The target was the heme ABC exporter ATP-binding protein CcmA from Alphaproteobacteria: MLLSVDNLSVSRGGISLFEGLNFTVSTGEFVLINGGNGVGKTSLLRSIAGLQPIDKGKIAINADNFIFAGDANGIKTSLTVLENLRFWSAIFGGKNLHEALEKFQLRRLKNRFSGKLSAGQKRRLSLARLLLTDRPIWLLDEPTVSLDKRSMQQFSKILKNHLEAGGAAVVATHIDLGLTLSSLSINLEDYQMENGNINASAKAFL

The starting nanobody, numbered sequentially along its chain, was: QVQLVESGGGLVQPGRSLRLSCAASGYDEGFNLMAWYRQAPGKQRELVASIYSNGNTKYADSVKGRFTISRDNGKNTVYLQMNSLKPEDTAVYYCNVGGGFYWGQGTQVTVSS

Here is the predicted structure of the unmutated complex.
Amino acid sequence: MLLSVDNLSVSRGGISLFEGLNFTVSTGEFVLINGGNGVGKTSLLRSIAGLQPIDKGKIAINADNFIFAGDANGIKTSLTVLENLRFWSAIFGGKNLHEALEKFQLRRLKNRFSGKLSAGQKRRLSLARLLLTDRPIWLLDEPTVSLDKRSMQQFSKILKNHLEAGGAAVVATHIDLGLTLSSLSINLEDYQMENGNINASAKAFL
Amino acid sequence: QVQLVESGGGLVQPGRSLRLSCAASGYDEGFNLMAWYRQAPGKQRELVASIYSNGNTKYADSVKGRFTISRDNGKNTVYLQMNSLKPEDTAVYYCNVGGGFYWGQGTQVTVSS
């Protein structure tokens, strides 16, 4: 088991997003997180990645076993595309940059400052980190947003290959990725607070 | 924009102690999971210790019993107390949040001789 989420509750700005979420992720498993905008998909992934506090419950994940590919966060905008990739490659053991540049169509952009990239180009750069690591768990926040059809198809192949190799993924998206290997689909709207059960649990511990 | 600033590195003799700190800024709600990594020349960056906001910790086997990770949630600061230092602890030590999503610039620890 690579990830365990137990009785998780998360808020943002003092407003509850979801409560009492439970699931696990093992090798080869793909968990799809869906629901409307604002339901807490990004907050869930950020909480798993340790980038955001939680209200209740626990998350069991090895800090060394995952990589988070969110929006433009984590891209060093004062560095070129190539400099960003070299930084990540050095962190992850010097993996070959050629595949990342080729498969995400970044070769012509390699010397461009990342702050000058379009939204789609920034998305491709953010996703290119996935090819520079052997970490088993991919935490992906709307990975195909701003991608054209070709880039989306290439990403779907990359994800499929990762899962077939025994990797895992938790993917927040509102669109169909065209994958037939989804192991679990979670709609966060099913976990919105309507009855106050979290308050009873908190009282039991106080 | 998140910034991580490490401090407390230096040159020490074997058997002595150092305390590293990492201050995180640029995010008002705080981080649930903070970690220390290290990288020796020619080697991969490795996880040394991690700590959740609730105080739960994890350590690499090579440092258990010698290193202690702690945090001050009010300051968004994580600490690494390193006791009984050995030459093999020589590395650049990095603060990390988000499983490699944000990294500091690192602080050098050298255990001579």

All structures and binding effects were computed rather than measured.

The first step made two mutations in the binder's CDR1, F to Y at position 31 and N to Y at position 32, and was predicted to beat the starting design on binding. Y31 rested against target L51, as the phenylalanine had. Y32 kept its backbone hydrogen bond and packing with target G50, while also reaching target I54 and I59 and hydrogen bonding to the I59 backbone. These additions suggested that position 32 supplied the gain, although neither mutation was tried alone. Both were carried forward in the current lead.

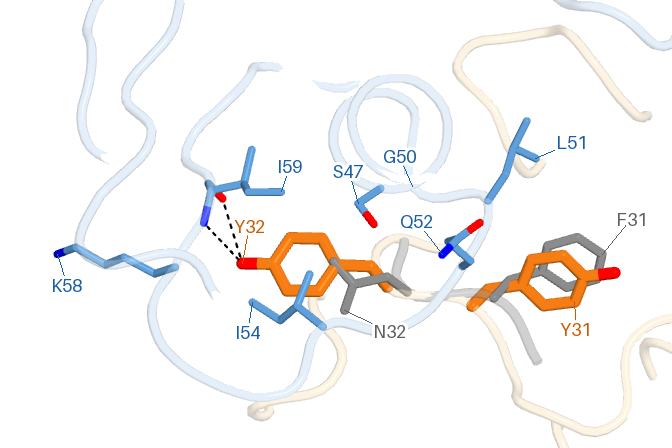
N to Y at position 32 and F to Y at position 31, with old side chains gray, new ones orange, and target residues including G50, L51, I54 and I59 blue. Each close-up shows one of several predicted models, with close polar atoms joined by dashes; the text goes by what most predictions agree on, which may be fewer bonds.

The F to E mutation at position 101, in CDR3, was about neutral for predicted affinity. The phenylalanine had touched target L51, F68, N73, G74 and R129, whereas the glutamate kept only F68. The contacts did not explain why this loss cost so little. The mutation was not kept.

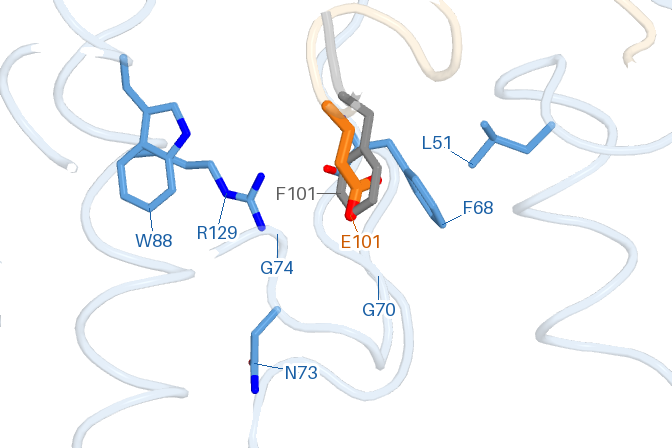
F to E at position 101, with target L51, F68, N73, G74 and R129.

Combining Y to R at position 32 with G to Y at position 99 was expected to make the binder far less potent than the current lead. No reliable bound structure emerged. The step removed the ring lying against target I54 and I59 and enlarged a CDR3 glycine whose backbone bonded to target R135, so either mutation could have been responsible.

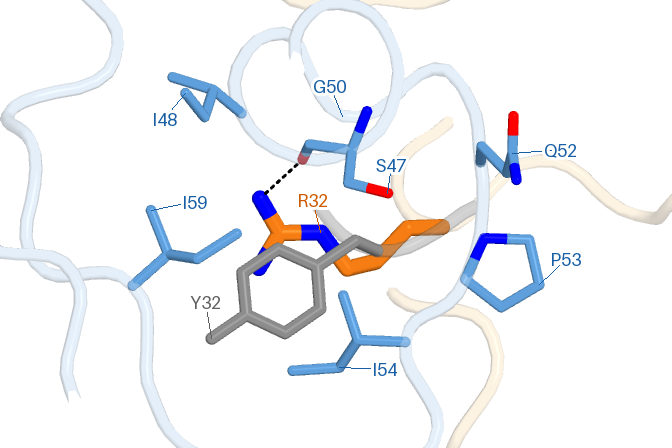
Y to R at position 32, with target G50, P53, I54 and I59.

Y to H at position 32 made for a far worse binder in the prediction. Histidine preserved the backbone bond to target G50 and touched target G50, P53 and I54, but lost both the packing and the hydrogen bond with I59. New contacts elsewhere, from binder Y37 to target D64 and from binder Y52 to the target I59 backbone, did not compensate. The smaller ring probably lacked tyrosine's reach.

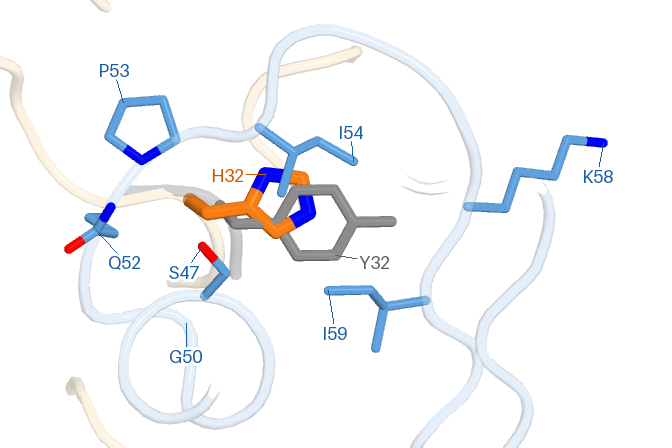
Y to H at position 32, with target G50, P53, I54 and I59.

When it came to L to H at position 33 with G to V at position 99, modelled binding got far worse. Binder L33 had shared a backbone hydrogen bond with target G50 and leaned on target A63, but the variant could not be placed with confidence. A polar ring may have suited that spot poorly, or branched valine may have disturbed the backbone bond to target R135.

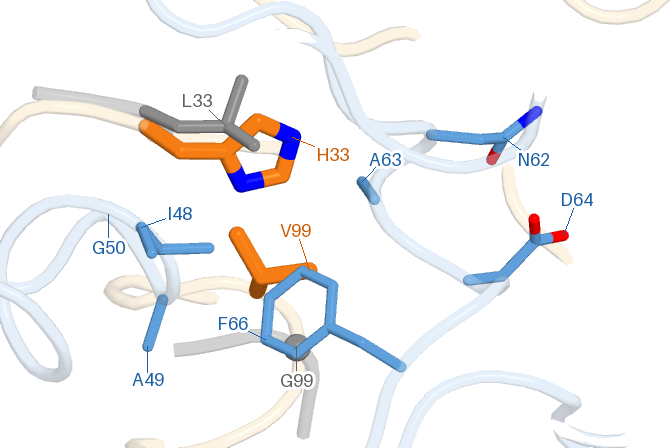
G to V at position 99 and L to H at position 33, laid onto the earlier design's pose, with target A49, G50, A63 and F66.

The next step, Y to N at position 27 with F to W at position 101, was predicted to give a worse binder. In CDR1, Y27 had lain against target R46 and hydrogen bonded to it; asparagine bonded to the target L51 backbone instead. Tryptophan retained target F68 and R129 and added A69, but lost L51, N73 and G74. The cost could not be divided between the two mutations.

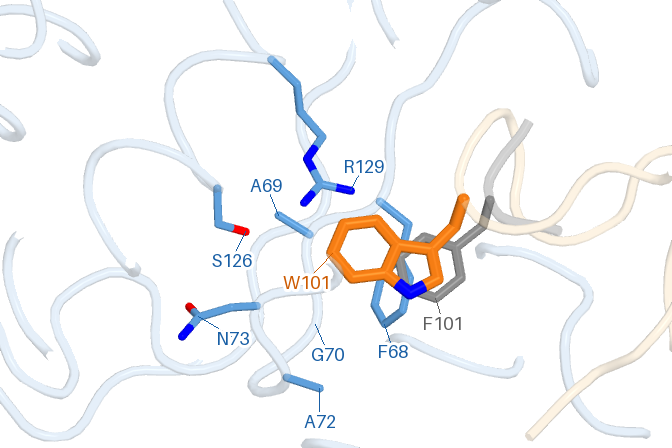
F to W at position 101, with target F68, A69, N73 and R129.

Against the current lead, Y to D at position 32 lost heavily on computed binding. Aspartate held on to target G50 but reached neither I54 nor I59. A short, charged side chain was presumably a poor partner for these isoleucines. As with histidine, keeping the backbone bond was not enough.

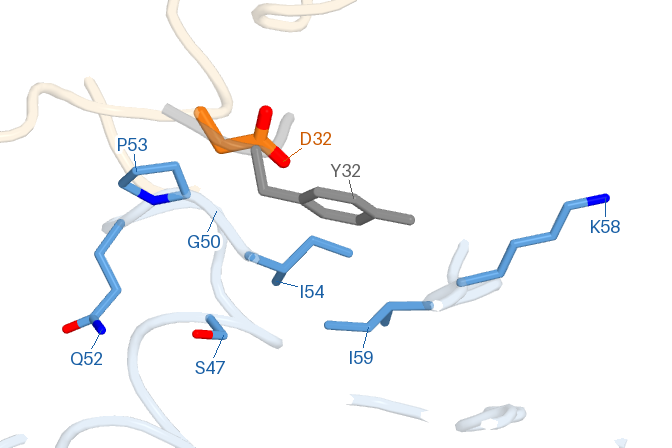
Y to D at position 32, with target G50, I54 and I59.

The paired mutations G to A at position 98 and G to F at position 99 sharply reduced predicted affinity. Binder G98 had only grazed target A49, L51, F66 and F68, next to the bond from binder G99 to target R135. The variant had no dependable pose. This stretch of CDR3 may have lacked room for side chains, or needed backbone angles that glycine adopts most easily.

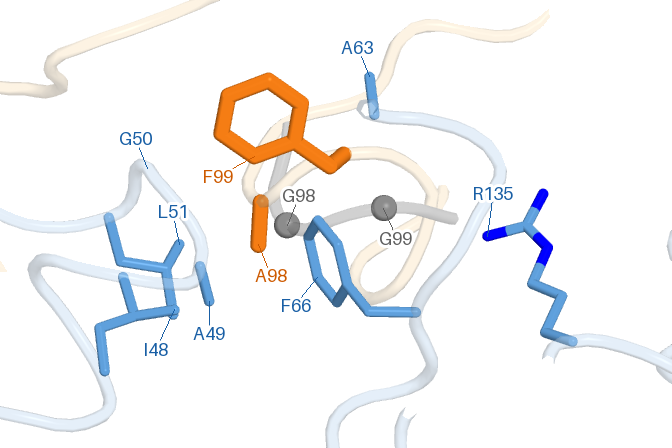
G to F at position 99 and G to A at position 98, with target A49, L51, F66 and R135.

Y to Q at position 102 was expected to leave the binder less potent than the current lead. This CDR3 tyrosine had rested on target L51, while glutamine found no lasting partner. Binder Y37 gained packing and a hydrogen bond with target D64, but the loss of aromatic cover over the leucine apparently mattered more.

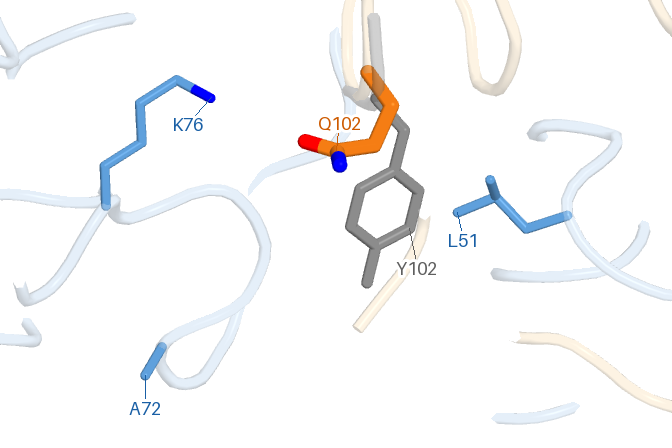
Y to Q at position 102, with target L51, A72 and K76.

V to E at position 97 with G to F at position 99 made for a much poorer predicted binder. Binder V97 had been another nonpolar partner of target L51, and the variant's placement was uncertain. Burying a carboxylate against leucine would be costly, although the bulky residue at position 99 was an equally plausible cause.

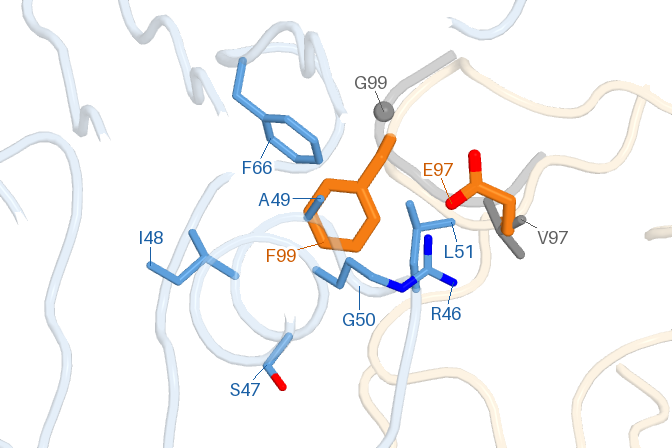
G to F at position 99 and V to E at position 97, laid onto the earlier design's pose, with target A49, G50, L51 and F66.

With N to D at position 54, in CDR2, computed binding got better. Neither residue made a persistent contact with the target, so the contacts offered no explanation, though a longer-range electrostatic effect was possible. D54 joined Y31 and Y32 in the current lead.

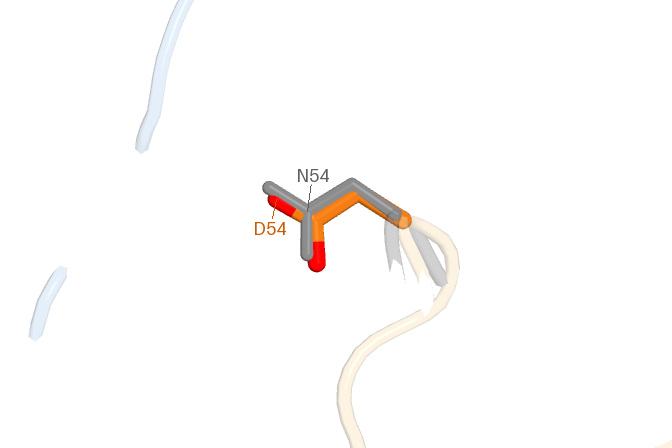
N to D at position 54, with no target residue close enough to be drawn.

A step pairing Y to V at position 52 with G to F at position 98 yielded a far worse binder in the model. In CDR2, Y52 had hydrogen bonded to the backbone of target I61, which a valine side chain could not do. Phenylalanine at position 98 may also have crowded the surface around target A49 and F66. Without a trustworthy pose, both ideas remained inferences.

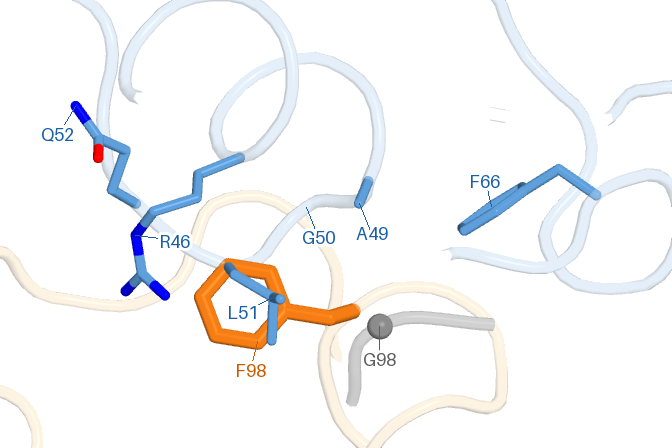
G to F at position 98, laid onto the earlier design's pose, with target A49, G50, L51 and F66.

Against the current lead, G to S at position 98 with F to M at position 101 lost by a wide margin on predicted binding. No convincing complex was obtained. Binder F101 had contacted target F68, N73, G74 and R129, but its earlier tolerance of glutamate pointed suspicion toward position 98, where even serine may have been too large.

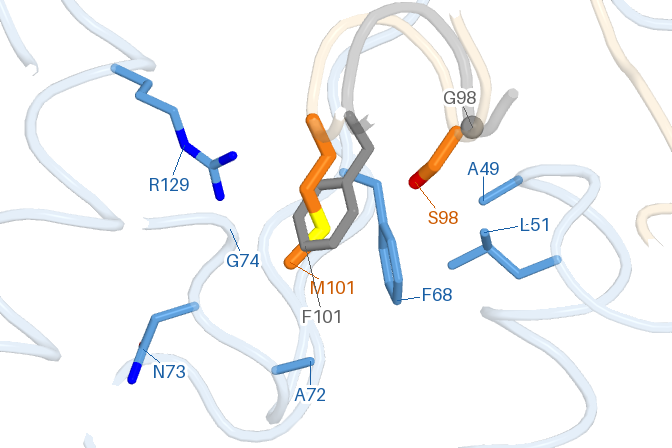
F to M at position 101 and G to S at position 98, with target A49, L51, F68 and R129.

Together, Y to D at position 27 and F to E at position 101 enhanced predicted affinity. D27 gave up the tyrosine's hold on target R46 and made no stable contact, while E101 traded aromatic packing for a salt bridge with target R129. In an earlier lead, E101 alone had been neutral and had formed no such bridge, so any benefit from it seemed to depend on D27, D54 or both. The two mutations entered the current lead.

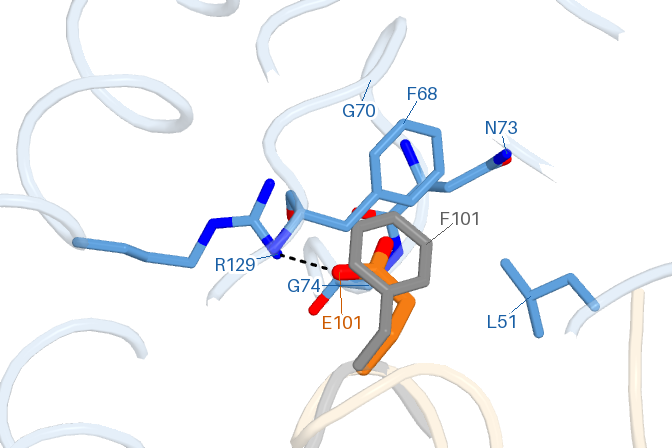
F to E at position 101, with target F68, N73, G74 and R129.

Y to S at position 31 was predicted to render the binder far less potent than the current lead. Tyrosine, like the original phenylalanine, had lain against target L51, and the serine variant had no reliable pose. A small polar side chain probably could not replace the ring's nonpolar surface, and Y31 stayed.

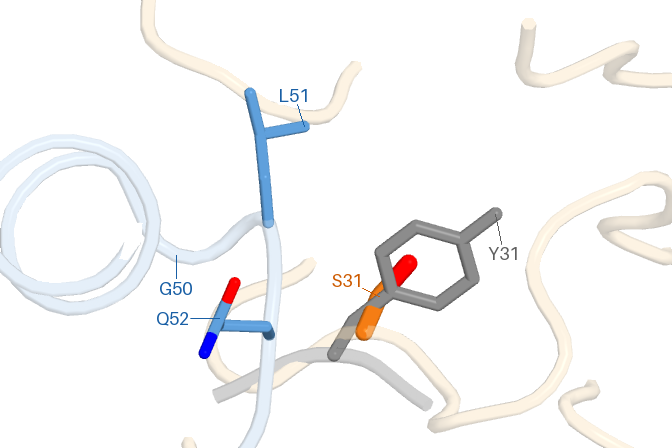
Y to S at position 31, with target G50, L51 and Q52.

The best design overall carried D27, Y31, Y32, D54 and E101, had a confidently modelled interface, and was predicted to bind far better than the start: QVQLVESGGGLVQPGRSLRLSCAASGDDEGYYLMAWYRQAPGKQRELVASIYSDGNTKYADSVKGRFTISRDNGKNTVYLQMNSLKPEDTAVYYCNVGGGEYWGQGTQVTVSS

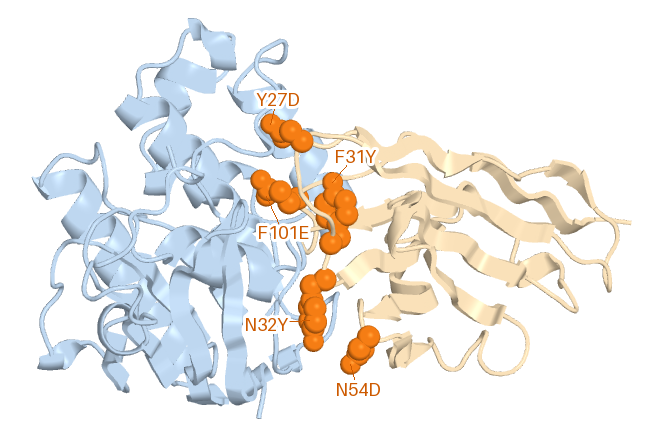
The whole final complex, with the target pale blue, the binder pale orange, and side chains that differ from the start as orange spheres.

The predictions favored a binder that gripped the target loop around G50 and L51. Target L51 was covered by a ring at binder position 31, valine at 97 and tyrosine at 102, while the backbones of binder Y32 and L33 bonded to target G50. Tyrosine was the best residue tried at position 32, probably because it reached target I59. In CDR2, Y52 and K58 hydrogen bonded to target I61 and N62, respectively. Framework residues Y37, Q44, R45, L47 and W103 extended the interface, but their preferences went untested.

Acidic residues were favored at binder position 54 and, as a pair, at 27 and 101. In the final model, E101 paired with target R129, and the binder's unchanged D28 formed salt bridges with target R12 and R46. The predictions argued against smaller polar replacements for the rings at positions 31, 32 and 102. They also favored keeping glycine at 98 and 99: every variant that replaced either fared far worse, although each carried a second mutation.